The target is an Lrp/AsnC family transcriptional regulator from a Candidatus Woesearchaeota archaeon.

Target sequence: MAAEVYILIITKYGTKKEVSEKLLNFENIENIHELYGQYDIIIKIKSESMEKLEEFIHNNIRNIPEIEATETLVISDVPKPD

Starting minibinder sequence: GKRDKNDSTYVLEDKDGNKVFFVLDKNGNLEIAMGVGVTAVKVVDDDGNVVGARITFPGETEPVVVEIDKDNRLRLAKPYPGYTLTDTPVQ

Folding the sequences together gives this model.
């Protein structure tokens, strides 16, 4: 079953655009936004499963040395009331 | 594409660093992504349109309410001490 998450990213000072361009090279990026404020980038990624998403993060995001921190946010499938 | 500049994005954060991320598209569709222990319920009007959300952070019983305003922007329904909603404009 396919899985999707958002990842909030903090980059080293002055590297936001460089990191964004590296991230765009990955096939499973559905959306990318460069941000103002405490966070520099948010990406929406998809994969075949949550396990494959975790593998992607560990094997690919960790290889970008300009990334200082990440936080993974689970997308809510919140049902409407009633 | 991947860099859709028509979306507006927001981060809601409590005093403990728990976070909720919102994406609001140009049609008023609201997507909610949450950290651990946060829950959310979408608020709908009589026609079934999403008009906001009620967010309950860990350890709290009172929800923080966000609303979609007439300009298709997300805002807090009232001041909530200890909570910040930050517009994170796309570039």
């Amino acid at each position: 079953m396919a899985a999707e998450v958002y990842i909030l990213i903090i980059t080293k000072y002055g590297t936001k655009k460089e990191v964004s361009e590296k991230l765009l090279n990955f096939e499973n990026i559905e959306n990318i936004h460069e941000l103002y404020g405490q966070y520099d980038i948010i990406i929406k990624i998809k994969s075949e499963s949550m396990e494959k998403l975790e593998e992607f993060i560990h094997n690919n995001i960790r290889n970008i040395p300009e990334i200082e921190a990440t936080e993974t946010l689970v997308i809510s499938d919140v049902p409407k009331p009633d | 594409g991947k860099r859709d500049k028509n979306d507006s994005t927001y981060v809601l954060e409590d005093k403990d660093g728990n976070k909720v991320f919102f994406v609001l598209d140009k049609n008023g569709n609201l997507e909610i992504a949450m950290g651990v222990g946060v829950t959310a319920v979408k608020v709908v009007d009589d026609d079934g349109n999403v008009v906001g959300a009620r967010i309950t952070f860990p350890g709290e019983t009172e929800p923080v309410v966000v609303e979609i305003d007439k300009d298709n922007r997300l805002r807090l329904a009232k001041p909530y001490p200890g909570y910040t909603l930050t517009d994170t404009p796309v570039q």

All structures and mutation effects here come from computational prediction, not from measurement.

## Glu31Ala

Glu31Ala, in the binder's third strand, is predicted to impair binding. The glutamate hydrogen-bonds to target Tyr6, rests against Tyr6 and Ile75, and forms a salt bridge with Lys44. Alanine can make neither polar interaction, and the mutant cannot be placed reliably on the target. The starting design remains the template, the best sequence so far and the basis for the next mutant.

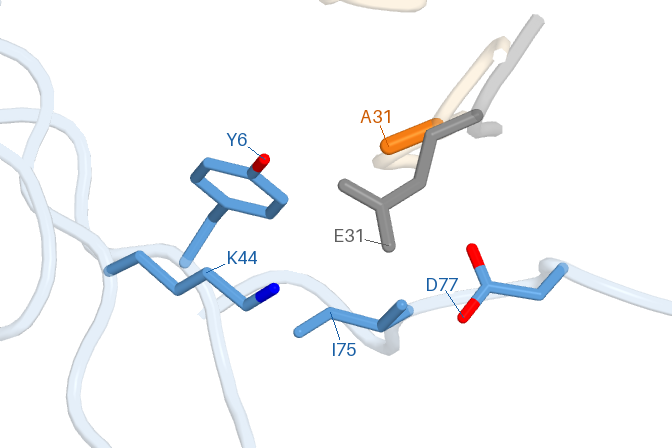
Glu31Ala, with the old side chain in gray, the new one in orange, and target Tyr6, Lys44 and Ile75 in blue. In every panel, a dashed line is a polar contact in that particular model; the description keeps to bonds found in a majority of the models.

## Glu31Tyr

With Glu31Tyr, computed binding goes down. Tyrosine can hydrogen-bond, but it has no negative charge to pair with target Lys44. That is a plausible cause, though the modelled complex is too uncertain to confirm it.

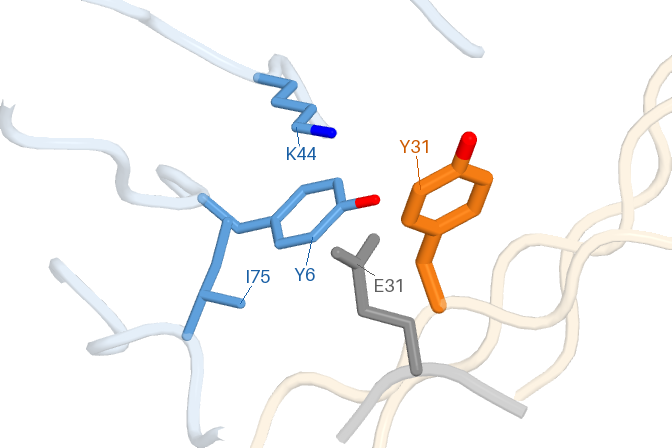
Glu31Tyr beside target Tyr6, Lys44 and Ile75.

## Asp4Leu and Glu31Tyr

Combining Asp4Leu with Glu31Tyr is inferior to the template by the score. Binder Asp4, in a loop, only grazes target His33, and the mutant has no dependable binding geometry. Glu31Tyr is unfavorable alone, so this says little about the leucine.

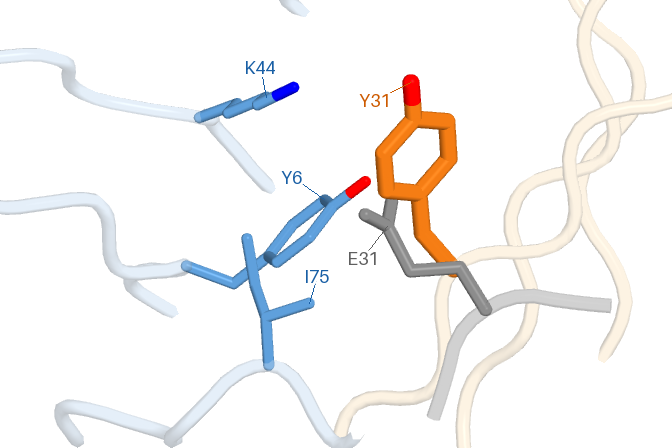
The double mutant's Glu31Tyr, with target Tyr6, Lys44 and Ile75.

## Val41Met and Lys42Asn

Val41Met and Lys42Asn, neighbors in the fourth strand, are predicted to be tolerated. Methionine gives up valine's packing against target Pro81, while asparagine settles against target Val78 and hydrogen-bonds to the Pro79 backbone. Loss and gain may cancel, and the template is unchanged.

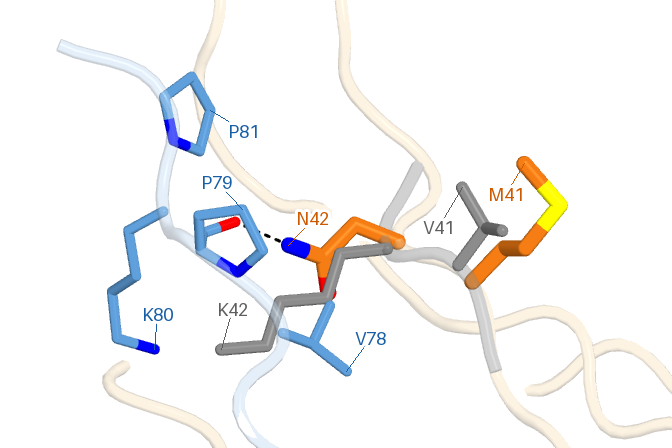
Val41Met and Lys42Asn along target Val78 to Pro81.

## Glu31Asn and Ala33Thr

The pair Glu31Asn and Ala33Thr is predicted to be damaging. Asparagine removes the charge facing target Lys44, and threonine adds a branched side chain where alanine nestles among target Tyr6, Leu73 and Ile75. Either could be responsible, and the new contacts cannot be read with confidence.

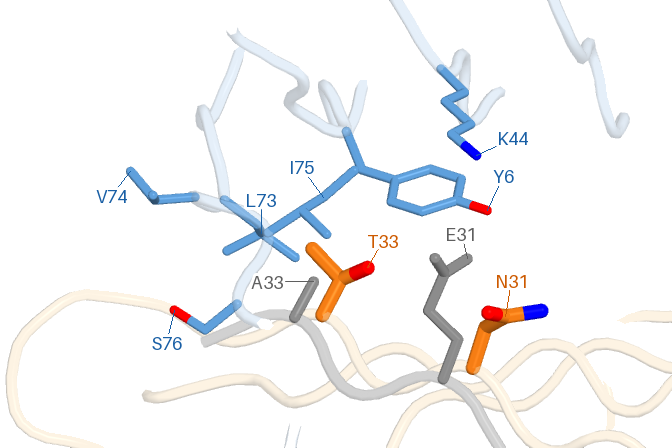
Glu31Asn and Ala33Thr facing target Tyr6, Lys44, Leu73 and Ile75.

## Glu13Tyr and Ile32Lys

Glu13Tyr with Ile32Lys sends computed binding down. In the template, first-strand Glu13 hardly reaches target Gln38, while Ile32 shares a backbone hydrogen bond with target Ser76. Lysine could in principle keep that bond, and with no trustworthy model of the mutant complex, the drop goes unexplained.

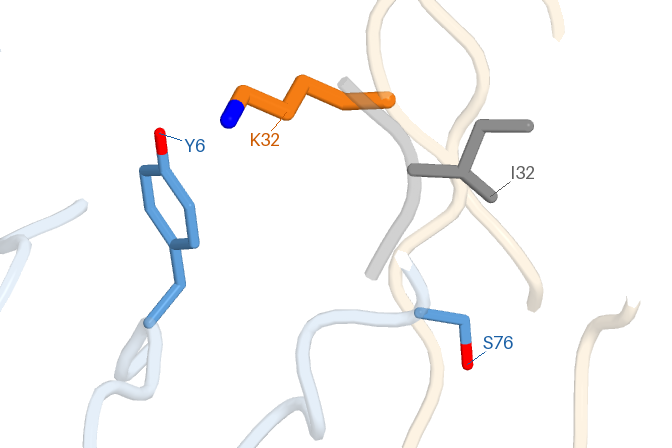
Ile32Lys near target Tyr6 and Ser76.

## Phe21Tyr and Val41Met

Phe21Tyr plus Val41Met leaves computed binding about level, and neither is kept. The binder's second-strand ring still meets target Ile42 but trades Tyr6 for Leu8. Methionine again loosens the contact with target Pro81, which suggests that valine's packing there is not essential.

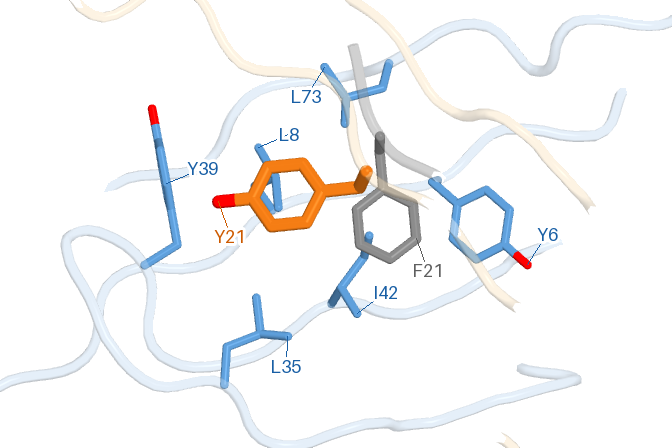
Phe21Tyr among target Tyr6, Leu8 and Ile42.

## Glu13Met and Ala33Asp

Together, Glu13Met and Ala33Asp are predicted to impair binding. No convincing complex emerges. Binder position 13 is peripheral, so suspicion falls on the aspartate, which would bury a charge against target Tyr6, Leu73 and Ile75, but the two mutations are not tested separately.

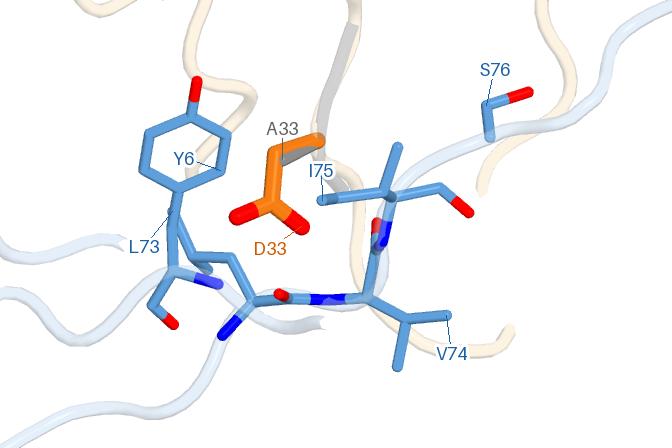
Ala33Asp laid onto the template's pose, with target Tyr6, Leu73 and Ile75.

## Asp7Val and Thr88Leu

With Asp7Val and Thr88Leu, computed binding goes up sharply, and this mutant becomes the template. In the first strand, valine packs against target His33, which aspartate only brushed. In the binder's C-terminal loop, leucine keeps threonine's contact with target Leu35 and extends to Gly37.

Both mutations replace a polar side chain with a hydrophobic one, so better burial of this surface is a reasonable explanation, though neither can take the credit alone. Elsewhere, binder Arg3 gains a salt bridge to target Glu21, and binder Val11 and Ile32 meet target Tyr39 and Val78, respectively. Binder Lys2 loses its hydrogen bond to the target Phe26 backbone.

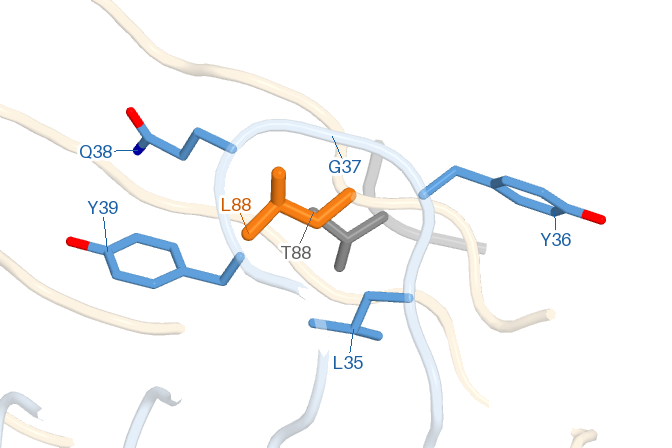
Thr88Leu against the target loop from Leu35 to Tyr39.

## Lys19Arg and Val20Ile

Lys19Arg and Val20Ile, both in the second strand, are predicted to be severely damaging. Arginine preserves lysine's salt bridge to target Glu71 and hydrogen-bonds to Tyr39 instead of packing against it. Isoleucine loses valine's faint contact with target Leu73, and binder Ala40 and Leu88 slip off target Val78 and Gly37. These modest shifts do not readily explain so large a drop.

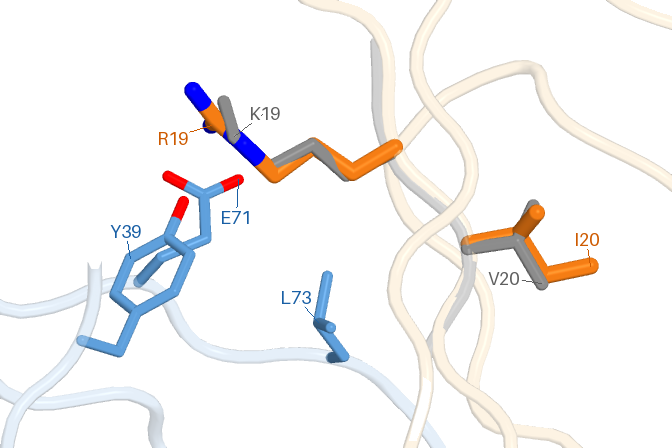
Lys19Arg and Val20Ile with target Tyr39, Glu71 and Leu73.

## Gly35Ser

The loop mutation Gly35Ser is predicted to be neutral and is not carried forward. Glycine skims target Leu73, and serine adds only a glancing contact with Glu71. There appears to be room for a small side chain, but little for it to do.

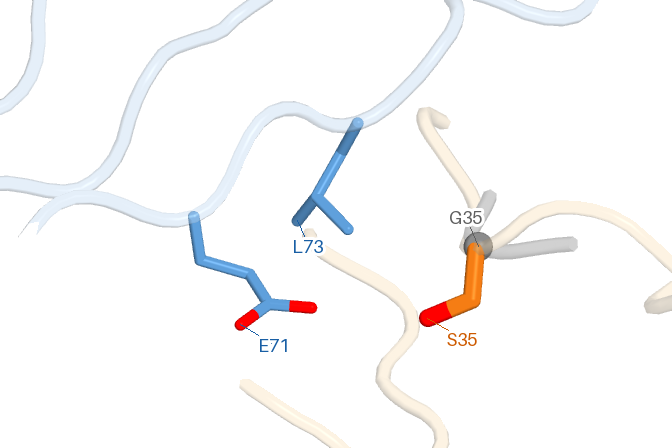
Gly35Ser near target Glu71 and Leu73.

## Val44Glu and Gln91Asp

Val44Glu with Gln91Asp roughly ties by the score, so the template stands. Binder position 44 shifts from target Lys80 to Pro81. At the binder's C-terminus, aspartate turns a hydrogen bond with target Lys16 into a salt bridge but also sits near the negative charge of target Glu34, which may offset the attraction. The backbone hydrogen bond to Glu34 survives.

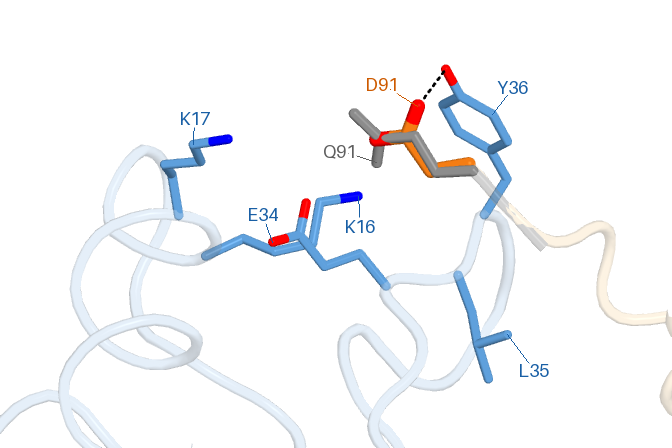
Gln91Asp among target Lys16, Glu34 and Tyr36.

## Thr9Ile

Thr9Ile, in the first strand, lowers computed binding. Threonine lightly touches target Leu35 and Ile42, whereas isoleucine leans on His33. Other contacts rearrange: binder Val11 and Lys19 lose their packing against target Tyr39 and Glu71, and binder Phe21 leaves target Tyr6 for Tyr39 and Leu73. The larger side chain may disturb the fit of the sheet.

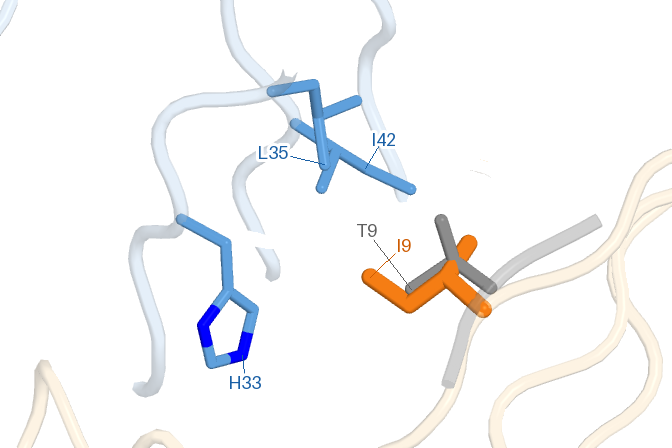
Thr9Ile with target His33, Leu35 and Ile42.

## Glu31Leu and Ala33Phe

The mutant carrying Glu31Leu and Ala33Phe is far inferior by the score. Its position on the target is uncertain, so any explanation rests on the template. Leucine cannot replace glutamate's polar bonds to target Tyr6 and Lys44, and phenylalanine probably overfills the space beside target Leu73 and Ile75.

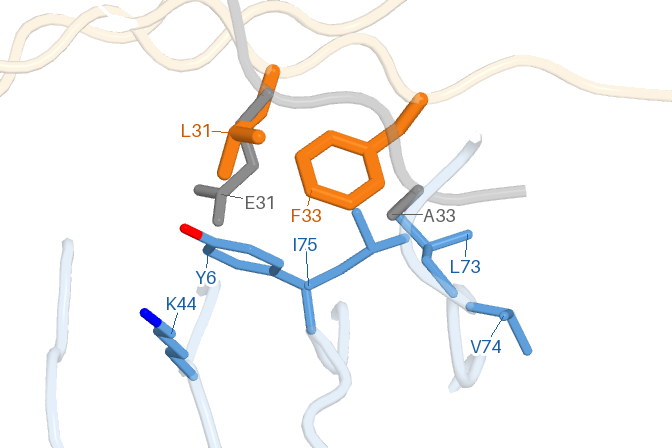
Glu31Leu and Ala33Phe opposite target Tyr6, Lys44, Leu73 and Ile75.

## Phe21Ala

Phe21Ala is predicted to be advantageous and joins the template. The ring had packed against target Tyr6, Leu8 and Ile42, while alanine scarcely reaches Leu73. Meanwhile, binder Val11 moves from target Tyr39 to Leu8, binder Lys2 gains packing with target Ile29, and binder Glu31 loses it with target Ile75.

Lost packing does not itself explain a gain. Perhaps a ring here, whether phenylalanine or tyrosine, keeps the surrounding surfaces from settling together.

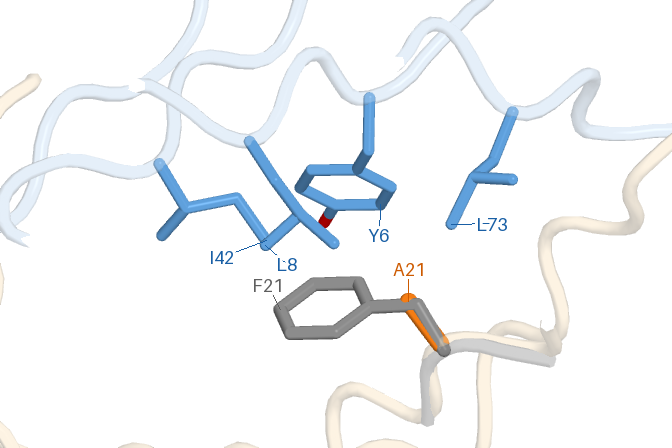
Phe21Ala facing target Tyr6, Leu8, Ile42 and Leu73.

## Val23Phe and Val41Arg

When Val23Phe and Val41Arg are added, computed binding falls steeply. Phenylalanine retains the contact with target Tyr6 and adds Ile42, while arginine only skirts Pro79 and Pro81, where valine had packed. Binder Val7 and Val11 also lose target His33 and Leu8. Renewed bulk in the second strand could be the trouble, as could a long, charged side chain beside the prolines.

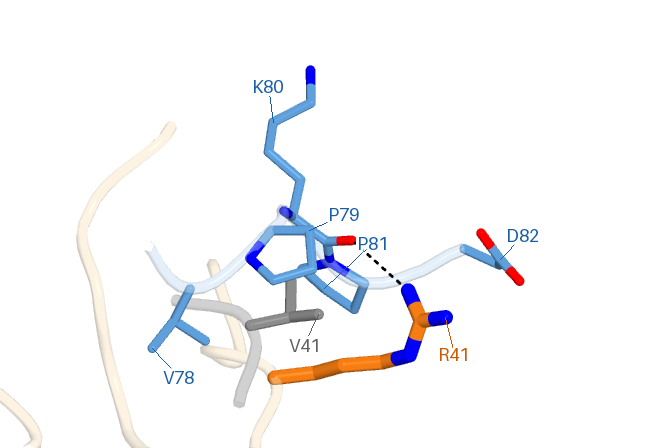
Val41Arg along target Val78 to Asp82.

## Asp4Ser

Asp4Ser is predicted to make little difference, and the template is retained. Both side chains just graze target His33, consistent with a minor role for this loop position. Binder Arg3 stops packing against target Ile32 at no evident cost.

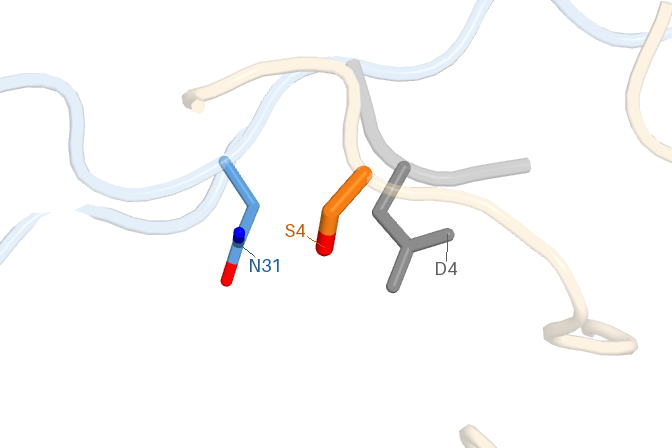
Asp4Ser near target Asn31.

## The best design

The highest-ranked design carries Asp7Val, Phe21Ala and Thr88Leu. Its interface is modelled with confidence, and its predicted binding is far better than that of the start.

Final sequence: GKRDKNVSTYVLEDKDGNKVAFVLDKNGNLEIAMGVGVTAVKVVDDDGNVVGARITFPGETEPVVVEIDKDNRLRLAKPYPGYTLTDLPVQ

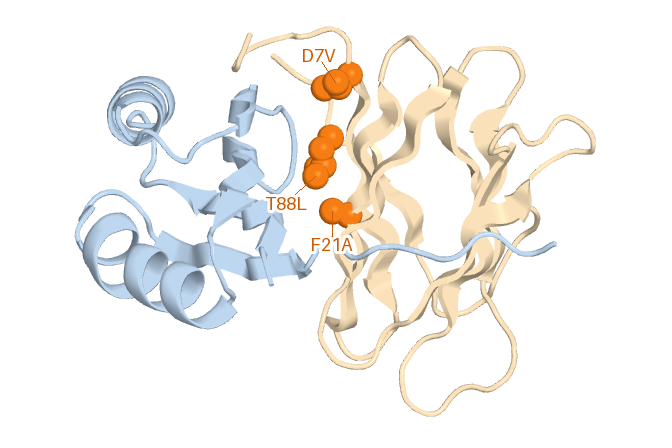
The final complex, with the target in pale blue, the binder in pale orange and the side chains changed by Asp7Val, Phe21Ala and Thr88Leu as orange spheres.

## What this target wants from a binder

The predictions favor glutamate at binder position 31, bonded to target Tyr6 and Lys44, and a small alanine at 33, against target Tyr6, Leu73 and Ile75. Every mutant that alters either fares worse, although position 33 is never changed alone. They also favor hydrophobic residues at 7 and 88, tested as a pair, to cover target His33 and Leu35, and alanine over phenylalanine at 21.

Around these positions, backbone hydrogen bonds join binder Lys2, Met34, Lys42, Pro89 and Gln91 to target Ile32, Val74, Pro79, Tyr36 and Glu34, respectively. Binder valines at 11, 23 and 41 supply compact nonpolar packing.

The clearest things to avoid are removing the charge at binder position 31 and placing isoleucine at 9. Paired mutations also warn against bulk or charge at 33, Glu13Tyr with Ile32Lys, Lys19Arg with Val20Ile, and Val23Phe with Val41Arg. Overall, the predictions favor compact side chains across the binder's sheet, an intact salt bridge to target Lys44, and hydrophobic cover near target His33 and Leu35.